Student: The target is a nuclear transport factor 2 family protein from Luteibacter.

Target sequence: MKLRNVFLSAAVFLGFAGMAHAATAEADALKTVNDFLQDITRRDKAAMLASAVPHMEILSARKSAEGGLRRLTIEQLVDLIAAQPPGKMVQTLHNPIVHVDNDLAVVWSPYTWTLDGHFSHCASESFNLLKLNGKWVMVSVVDTARDDEKTCSG

Starting minibinder: MSEELVKILEEVMKKQGFKYSPTEMIELLRKHPDKQKEFIERVERSKKMPESKYKAYMSDFLGDWLNAVYNQIKEEEKKQ

Folding the sequences together gives this model.
């Protein structure tokens, strides 16, 4: 019984063992995004900045914004995150979709944003990444936001 | 809360388009002095921000916080 799992994976298992250290480009791109979201929760300014190209734009469709479009740079976002009063900010992705071709990646996902475990907003978000000098970095982020939990897609 | 704070709360909620009224939110904050105090502190922080950050703070952070507080209080009331 224990040997069935080993047997069923023998050739594939050696392939997995040999390739277990060669993570897929999709997994690496997704990890970059997930690490950034954890850095938001930790309020780690340096780590958040290191995940993106300098002056990366974050564009949001928001009713509250003039013309319906809010624009921030990554530096502005990082400063705003770090300056927030106490409270745990968590952005949770729901079944992200990852597309990679060569040095371009797109991570698309619905998400929920909570503060101290309570619903704040949800949105759909697109993270656009390039692989530069062997490293995935974010080059733009686009989202929309909804304030009514009943309307969330994820 | 002062009239200034009420106007700020009303403006933030109106721009966000919350489905509950500013009157309801003001009453919830009156019943929860710790949240009312935190609202005041968040408004005071915004006055120290450069203009380029202020608009995003008021819409994305203060508004998002108000909605989270509303939901927190409503969840707690249902448990009673």
């Amino acid at each position: 019984m224990k040997l069935r799992n080993v047997f069923l994976s023998a050739a594939v298992f050696l392939g997995f063992a040999g390739m277990a250290h060669a993570a897929t480009a999709e997994a690496d791109a997704l990890k970059t995004v997930n690490d950034f979201l954890q850095d938001i929760t930790r309020r780690d300014k340096a780590a958040m900045l290191a995940s993106a190209v300098p002056h990366m734009e974050i564009l949001s469709a928001r009713k509250s914004a003039e013309g319906g479009l809010r624009r921030l740079t990554i530096e502005q976002l990082v400063d705003l995150i770090a300056a927030q009063p106490p409270g745990k900010m968590v952005q949770t992705l729901h079944n992200p979709i990852v597309h990679v071709d060569n040095d371009l990646a797109v991570v698309w996902s619905p998400y929920t944003w909570t503060l101290d475990g309570h619903f704040s907003h949800c949105a759909s978000e697109s993270f656009n990444l390039l692989k530069l000098n062997g490293k995935w970095v974010m080059v733009s982020v686009v989202d929309t936001a909804r304030d009514d939990e009943k309307t969330c897609s994820g | 809360m002062s009239e200034e704070l009420v106007k700020i709360l009303e403006e933030v909620m109106k721009k966000q388009g919350f489905k509950y009224s500013p009157t309801e939110m003001i009453e919830l904050l009156r019943k929860h002095p710790d949240k009312q105090k935190e609202f005041i502190e968040r408004v005071e922080r915004s006055k120290k921000m450069p203009e380029s950050k202020y608009k995003a703070y008021m819409s994305d952070f203060l508004g998002d916080w108000l909605n989270a507080v509303y939901n927190q209080i409503k969840e707690e009331e249902k448990k009673q």

Nothing here is measured; every structure and every effect on binding is a model's prediction.

For the first step, should I expect Glu41→Ala in the binder to leave binding intact, or change it?

Tutor: Leave it intact, by the prediction. Neither side chain at this helix 3 position keeps steady contact with the target. Binder Lys19 stops resting against target Asp148, at no evident cost. The starting design remains the current lead.

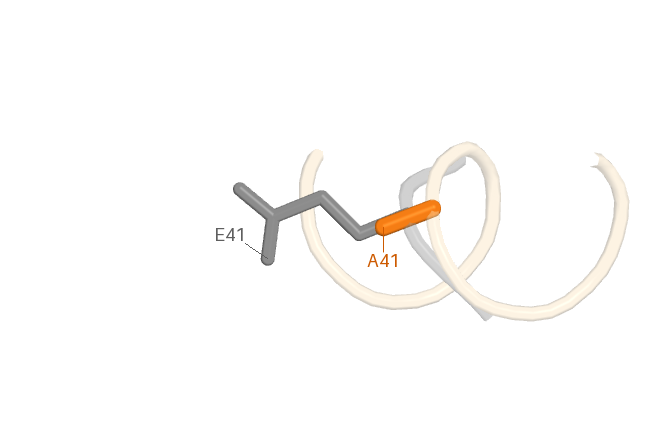
Glu41→Ala, with the old side chain gray and the new one orange; target residues, blue in close-ups, are too distant to appear here. These views use one predicted model apiece and draw its polar contacts as dashes; the text counts only contacts that most of the models share.

Student: How does Ala68→His compare with the current lead in affinity?

Tutor: It is predicted to fall far short. Ala68, on helix 4, nestles against target Leu115 and Ser120, whereas with histidine the binder cannot be placed reliably. Probably there is room for a methyl group but not a ring.

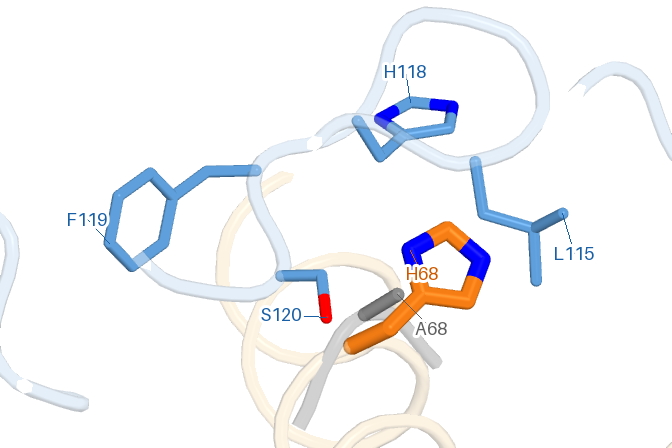
Ala68→His beside target Leu115, His118, Phe119 and Ser120.

Student: After Arg42→Lys, does the binder hold on more or less avidly?

Tutor: Less avidly, the model suggests. Both helix 3 residues hydrogen-bond to target Gln84 and touch Pro85. Elsewhere, binder Ser52 gains a hydrogen bond to target Gln76, but binder Lys19, Arg45 and Lys53 lose packing contacts. The cost may lie in that wider loosening.

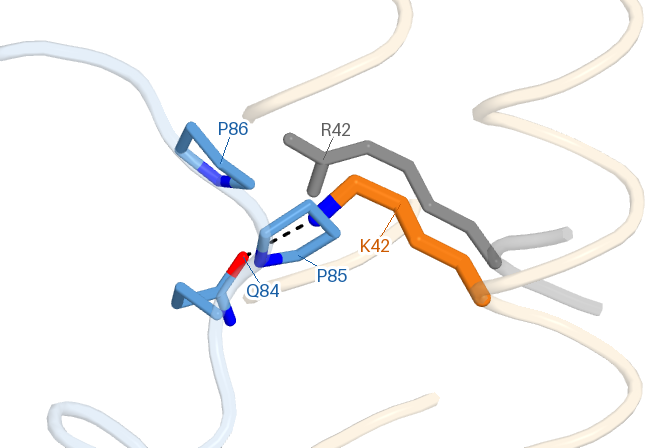
Arg42→Lys with target Gln84, Pro85 and Pro86.

Student: Claim: Gln16→Asn makes a better binder. Agree or disagree?

Tutor: Disagree; predicted binding is about equal. Gln16, on helix 1, only grazes target Lys63, Ser64 and Asp147. The shorter amide still brushes Ser64 and Asp147, so little seems at stake.

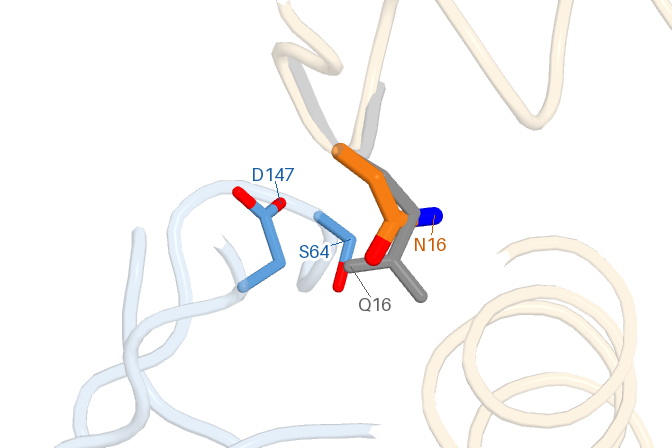
Gln16→Asn near target Ser64 and Asp147.

Student: Should I expect Glu75→Lys to change binding?

Tutor: No, it is predicted to stay about level. Reversing this helix 4 charge removes a hydrogen bond to target His118, and binder Asp64 loses its salt bridge to target Arg62. Apparently neither link is essential here.

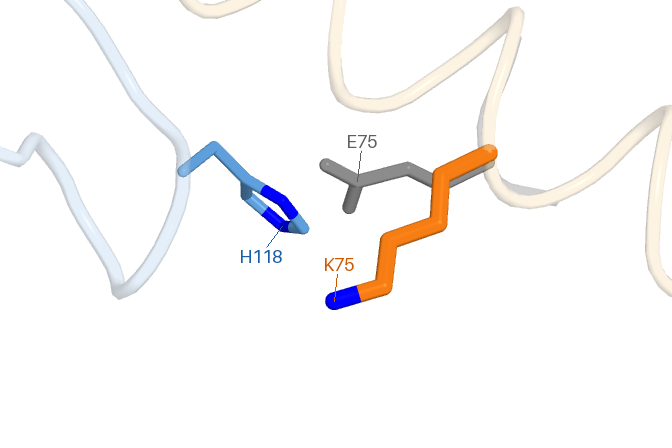
Glu75→Lys with target His118.

Student: How does Phe61→Ser measure up to the current lead?

Tutor: Its computed affinity falls short. Phe61, on helix 4, lies against target Leu80, Ile81 and Gln84; serine offers only a hydrogen bond to Gln84. Binder Met49 and Lys53 also come away from target Leu80, and binder Ala56 from target Leu72. A small polar group likely leaves this greasy patch poorly covered.

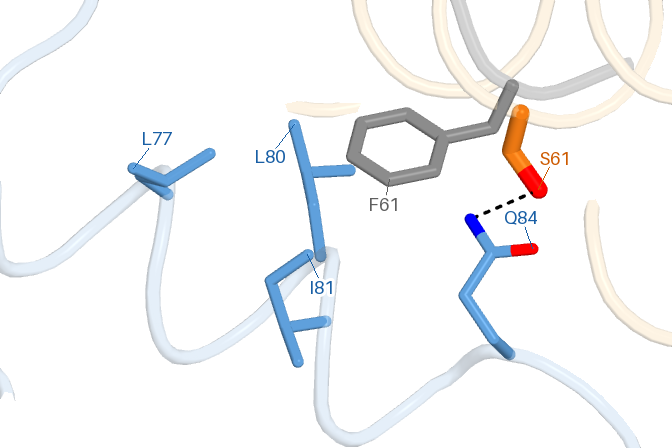
Phe61→Ser among target Leu77, Leu80, Ile81 and Gln84.

Student: Is binding tighter or looser after Lys78→Ala?

Tutor: Apparently neither, in the model. Position 78, near the end of helix 4, makes no lasting target contact with either residue. Binder Lys19 again loses its packing against target Asp148. The starting design is still the current lead.

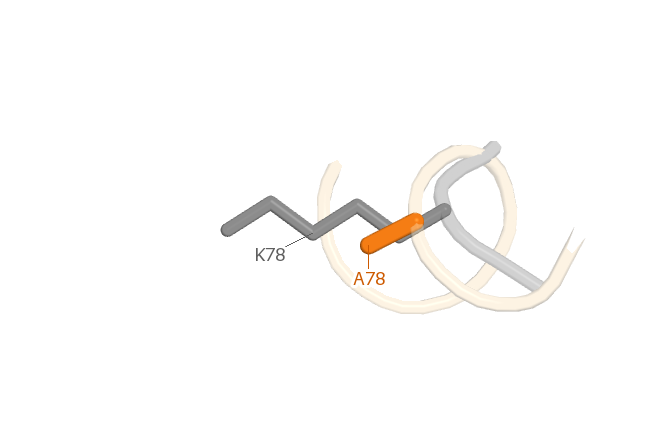
Lys78→Ala, with no target residue near enough to draw.

Student: Suppose I claim that Lys19→Arg improves binding. Do you agree?

Tutor: I disagree; the prediction is about even. Either positive side chain in this binder loop meets target Asp148 and forms a salt bridge, which may explain the tie. The bridge from binder Lys55 to target Glu66 disappears without apparent penalty.

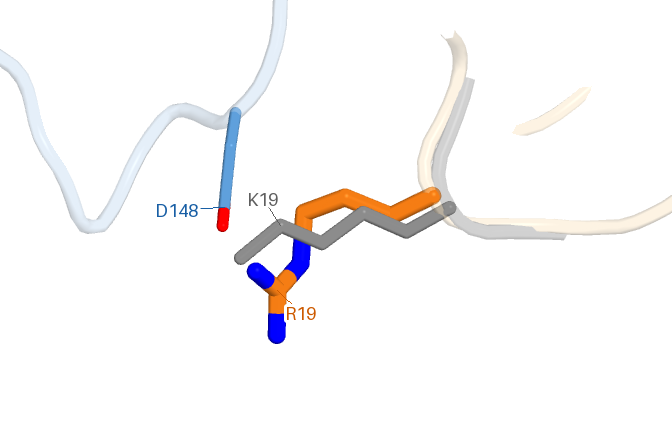
Lys19→Arg with target Asp148.

Student: Does Arg45→Val leave binding intact, or change it?

Tutor: It changes predicted binding for the better, and this variant becomes the current lead. Arg45, on helix 3, hydrogen-bonds to the backbone of target Ala83 and leans on Pro85, while valine only skims both. Target Gln84 gains packing from binder Tyr57 and loses its hydrogen bond with binder Arg42. The contacts give no clear explanation, though a compact nonpolar group may suit this uncharged spot better than a long, charged one.

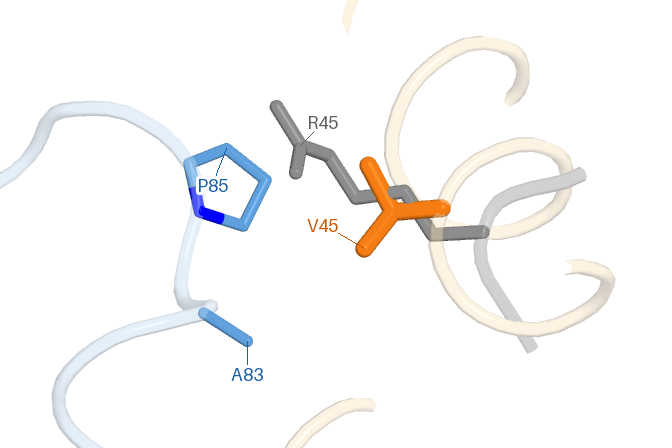
Arg45→Val beside target Ala83 and Pro85.

Student: How does Phe61→Tyr compare with the current lead?

Tutor: It falls far below it in predicted affinity. Tyrosine touches target Leu80, Ile81 and Gln84, just as phenylalanine does. Binder Arg42 regains its bond to target Gln84, while binder Lys15 loses a backbone hydrogen bond with target Ser64. That hardly explains so large a drop; perhaps the added hydroxyl is buried without a partner to replace water.

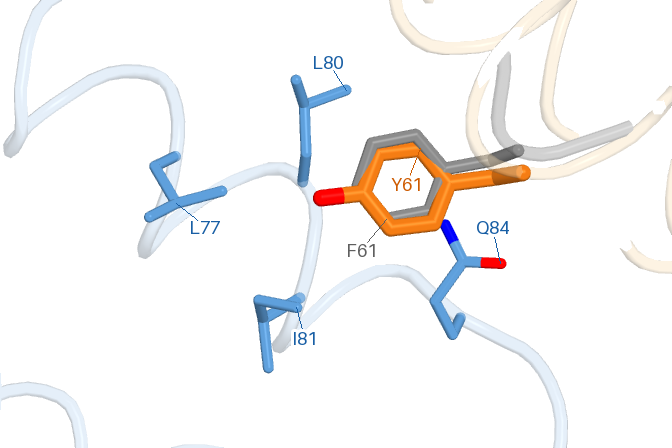
Phe61→Tyr among target Leu77, Leu80, Ile81 and Gln84.

Student: After Val45→Lys, does the design bind more or less avidly?

Tutor: Less avidly, according to the model, so valine stays. Lysine replaces valine's light touch with a hydrogen bond to the backbone of target Ala83, as arginine has. Both trail valine, suggesting that this bond does not repay the cost of pinning down a flexible, charged side chain.

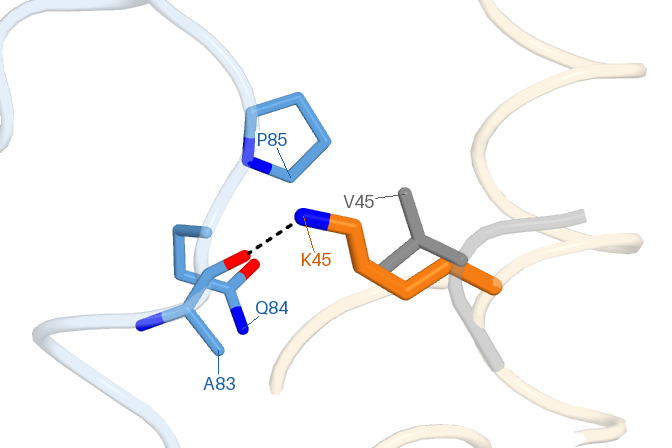
Val45→Lys with target Ala83, Gln84 and Pro85.

Student: Claim: Glu75→Gln beats the current lead. Agree or disagree?

Tutor: Disagree; they are computed to be about equal. The hydrogen bond to target His118 fades to a faint contact, and the backbone bond between binder Lys15 and target Ser64 goes. With lysine also tolerated, the charge at position 75 seems unimportant.

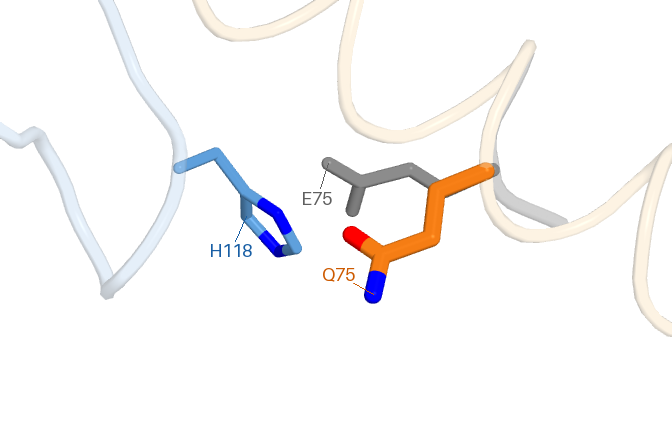
Glu75→Gln near target His118.

Student: Would Lys53→Tyr preserve binding, or alter it?

Tutor: Preserve it, as modelled. Lys53, on helix 4, sits against target Asp79 and Leu80 and forms a salt bridge with the aspartate. Tyrosine keeps that packing, hydrogen-bonds to Asp79 instead, and reaches target Gln76. It looks like an even trade, and the current lead keeps lysine.

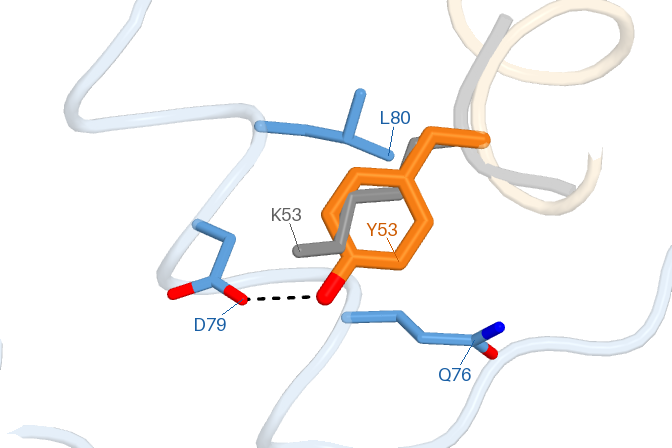
Lys53→Tyr with target Gln76, Asp79 and Leu80.

Student: Where does Asp60→Ala stand against the current lead?

Tutor: Below it in expected affinity. Asp60, on helix 4, forms salt bridges with target Arg62 and Arg70 and a hydrogen bond with target Ser64. Alanine merely touches Arg70, and binder Lys19 loses its packing against target Asp148. The arginines probably need a negative partner.

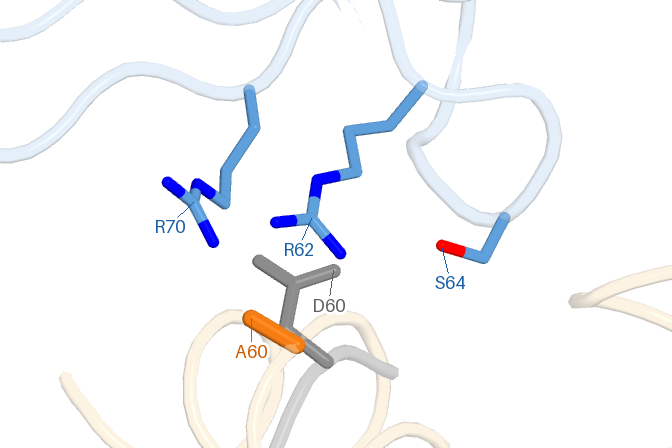
Asp60→Ala with target Arg62, Ser64 and Arg70.

Student: Does Lys15→Leu make the grip stronger or weaker?

Tutor: Weaker, the prediction says. This helix 1 position still touches target Ser64 but loses their backbone-to-backbone hydrogen bond. Packing also lapses between binder Lys53 and target Asp79, and between binder Asp60 and target Arg62. Since Glu75→Gln sheds the same backbone bond harmlessly, that loss alone is an unlikely explanation.

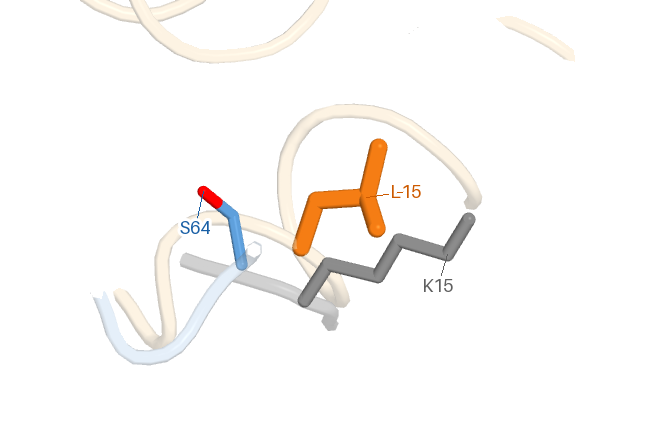
Lys15→Leu beside target Ser64.

Student: Claim: Trp65→Leu gives a better binder. Do you agree?

Tutor: No; it is predicted to bind far worse. Tryptophan, on helix 4, rests on target Leu115, whereas leucine meets target Pro85 instead. Binder Lys15 loses its backbone bond, and binder Lys53 and Tyr57 lose packing against target Asp79 and Gln84, respectively. The broad ring may help seat the whole helix.

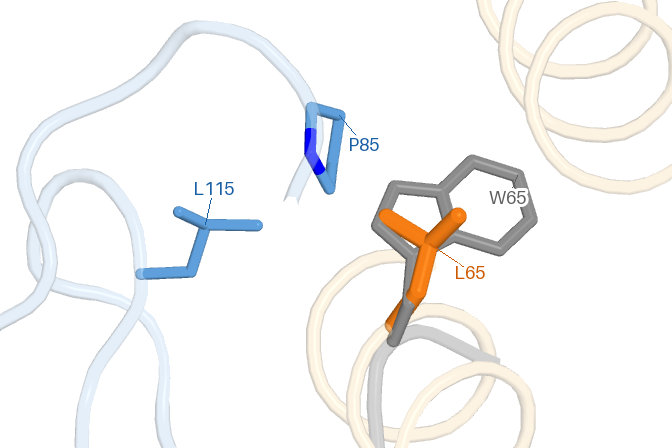
Trp65→Leu with target Pro85 and Leu115.

Student: Should I expect Phe61→Trp to leave binding intact, or change it?

Tutor: Change it for the worse, in the prediction. Tryptophan keeps phenylalanine's partners and adds target Leu77 and Trp113. Binder Arg42 recovers its bond to target Gln84, while binder Lys19 loses packing against target Asp148. Touching more need not mean fitting better: with serine and tyrosine also trailing, the site seems to prefer phenylalanine's size and wholly nonpolar ring.

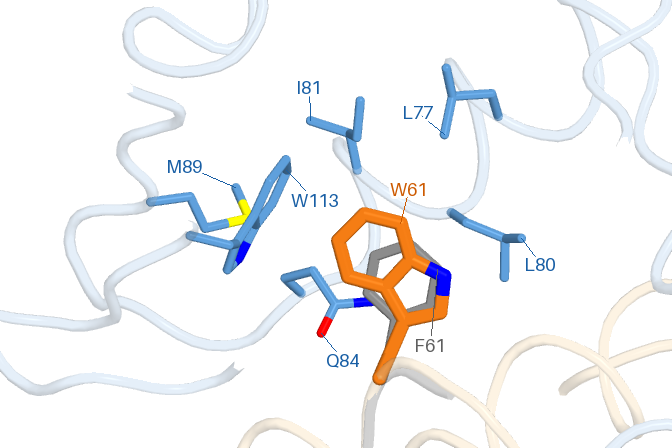
Phe61→Trp among target Leu77, Leu80, Ile81, Gln84, Met89 and Trp113.

Student: How does Arg42→His compare with the current lead in affinity?

Tutor: It is predicted to outperform it, and the substitution is kept. Histidine stays against target Pro85 but gives up arginine's hydrogen bond to the backbone of target Pro86. Binder Val45 now settles onto target Ala83, although binder Lys15 loses its backbone bond and binder Lys19 and Lys53 lose some packing. A compact ring may fit against proline better than flexible arginine or lysine does.

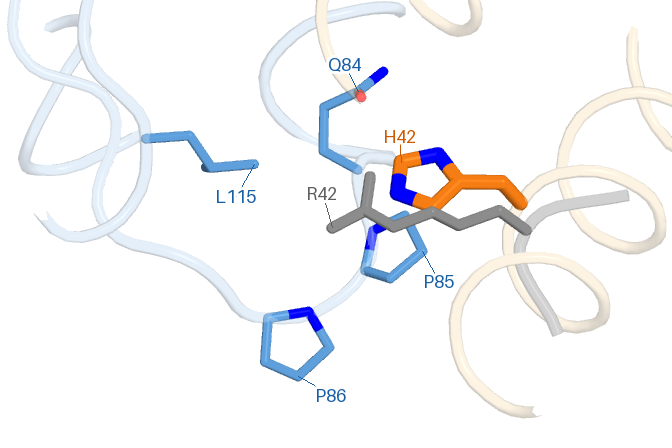
Arg42→His with target Gln84, Pro85, Pro86 and Leu115.

Student: Which design comes out best overall?

Tutor: The one carrying Arg42→His/Arg45→Val. It is predicted to bind far better than the start, and its interface is modelled with confidence.

Final sequence: MSEELVKILEEVMKKQGFKYSPTEMIELLRKHPDKQKEFIEHVEVSKKMPESKYKAYMSDFLGDWLNAVYNQIKEEEKKQ

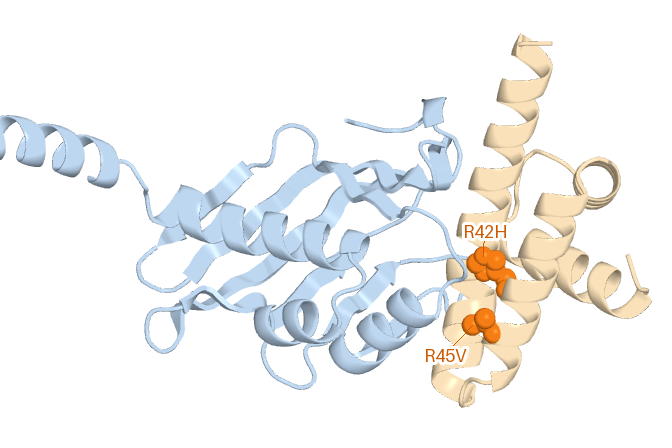
The final complex, with the target pale blue, the binder pale orange and the Arg42→His/Arg45→Val side chains as orange spheres.

Student: So what does this target want from a binder?

Tutor: The predictions favor an interface carried by the binder's helix 4. That means phenylalanine at 61 against target Leu80 and Gln84, a broad tryptophan at 65 on target Leu115, a small alanine at 68 beside target Leu115 and Ser120, and a negative aspartate at 60 facing target Arg62 and Arg70. On helix 3, they favor compact side chains, His42 and Val45, against target Pro85 and Ala83, though histidine is only assessed with valine already present. On helix 1, they prefer lysine to leucine at 15.

They argue against adding bulk at binder position 68, shrinking 65, removing the charge at 60, making 61 larger or more polar, and placing long positive side chains at 42 or 45. Binder positions 16, 19, 41, 53, 75 and 78 tolerate the substitutions tried, without predicted gain. Beyond the charge pairing at Asp60, the predictions tend to favor a close fit in shape over an extra hydrogen bond.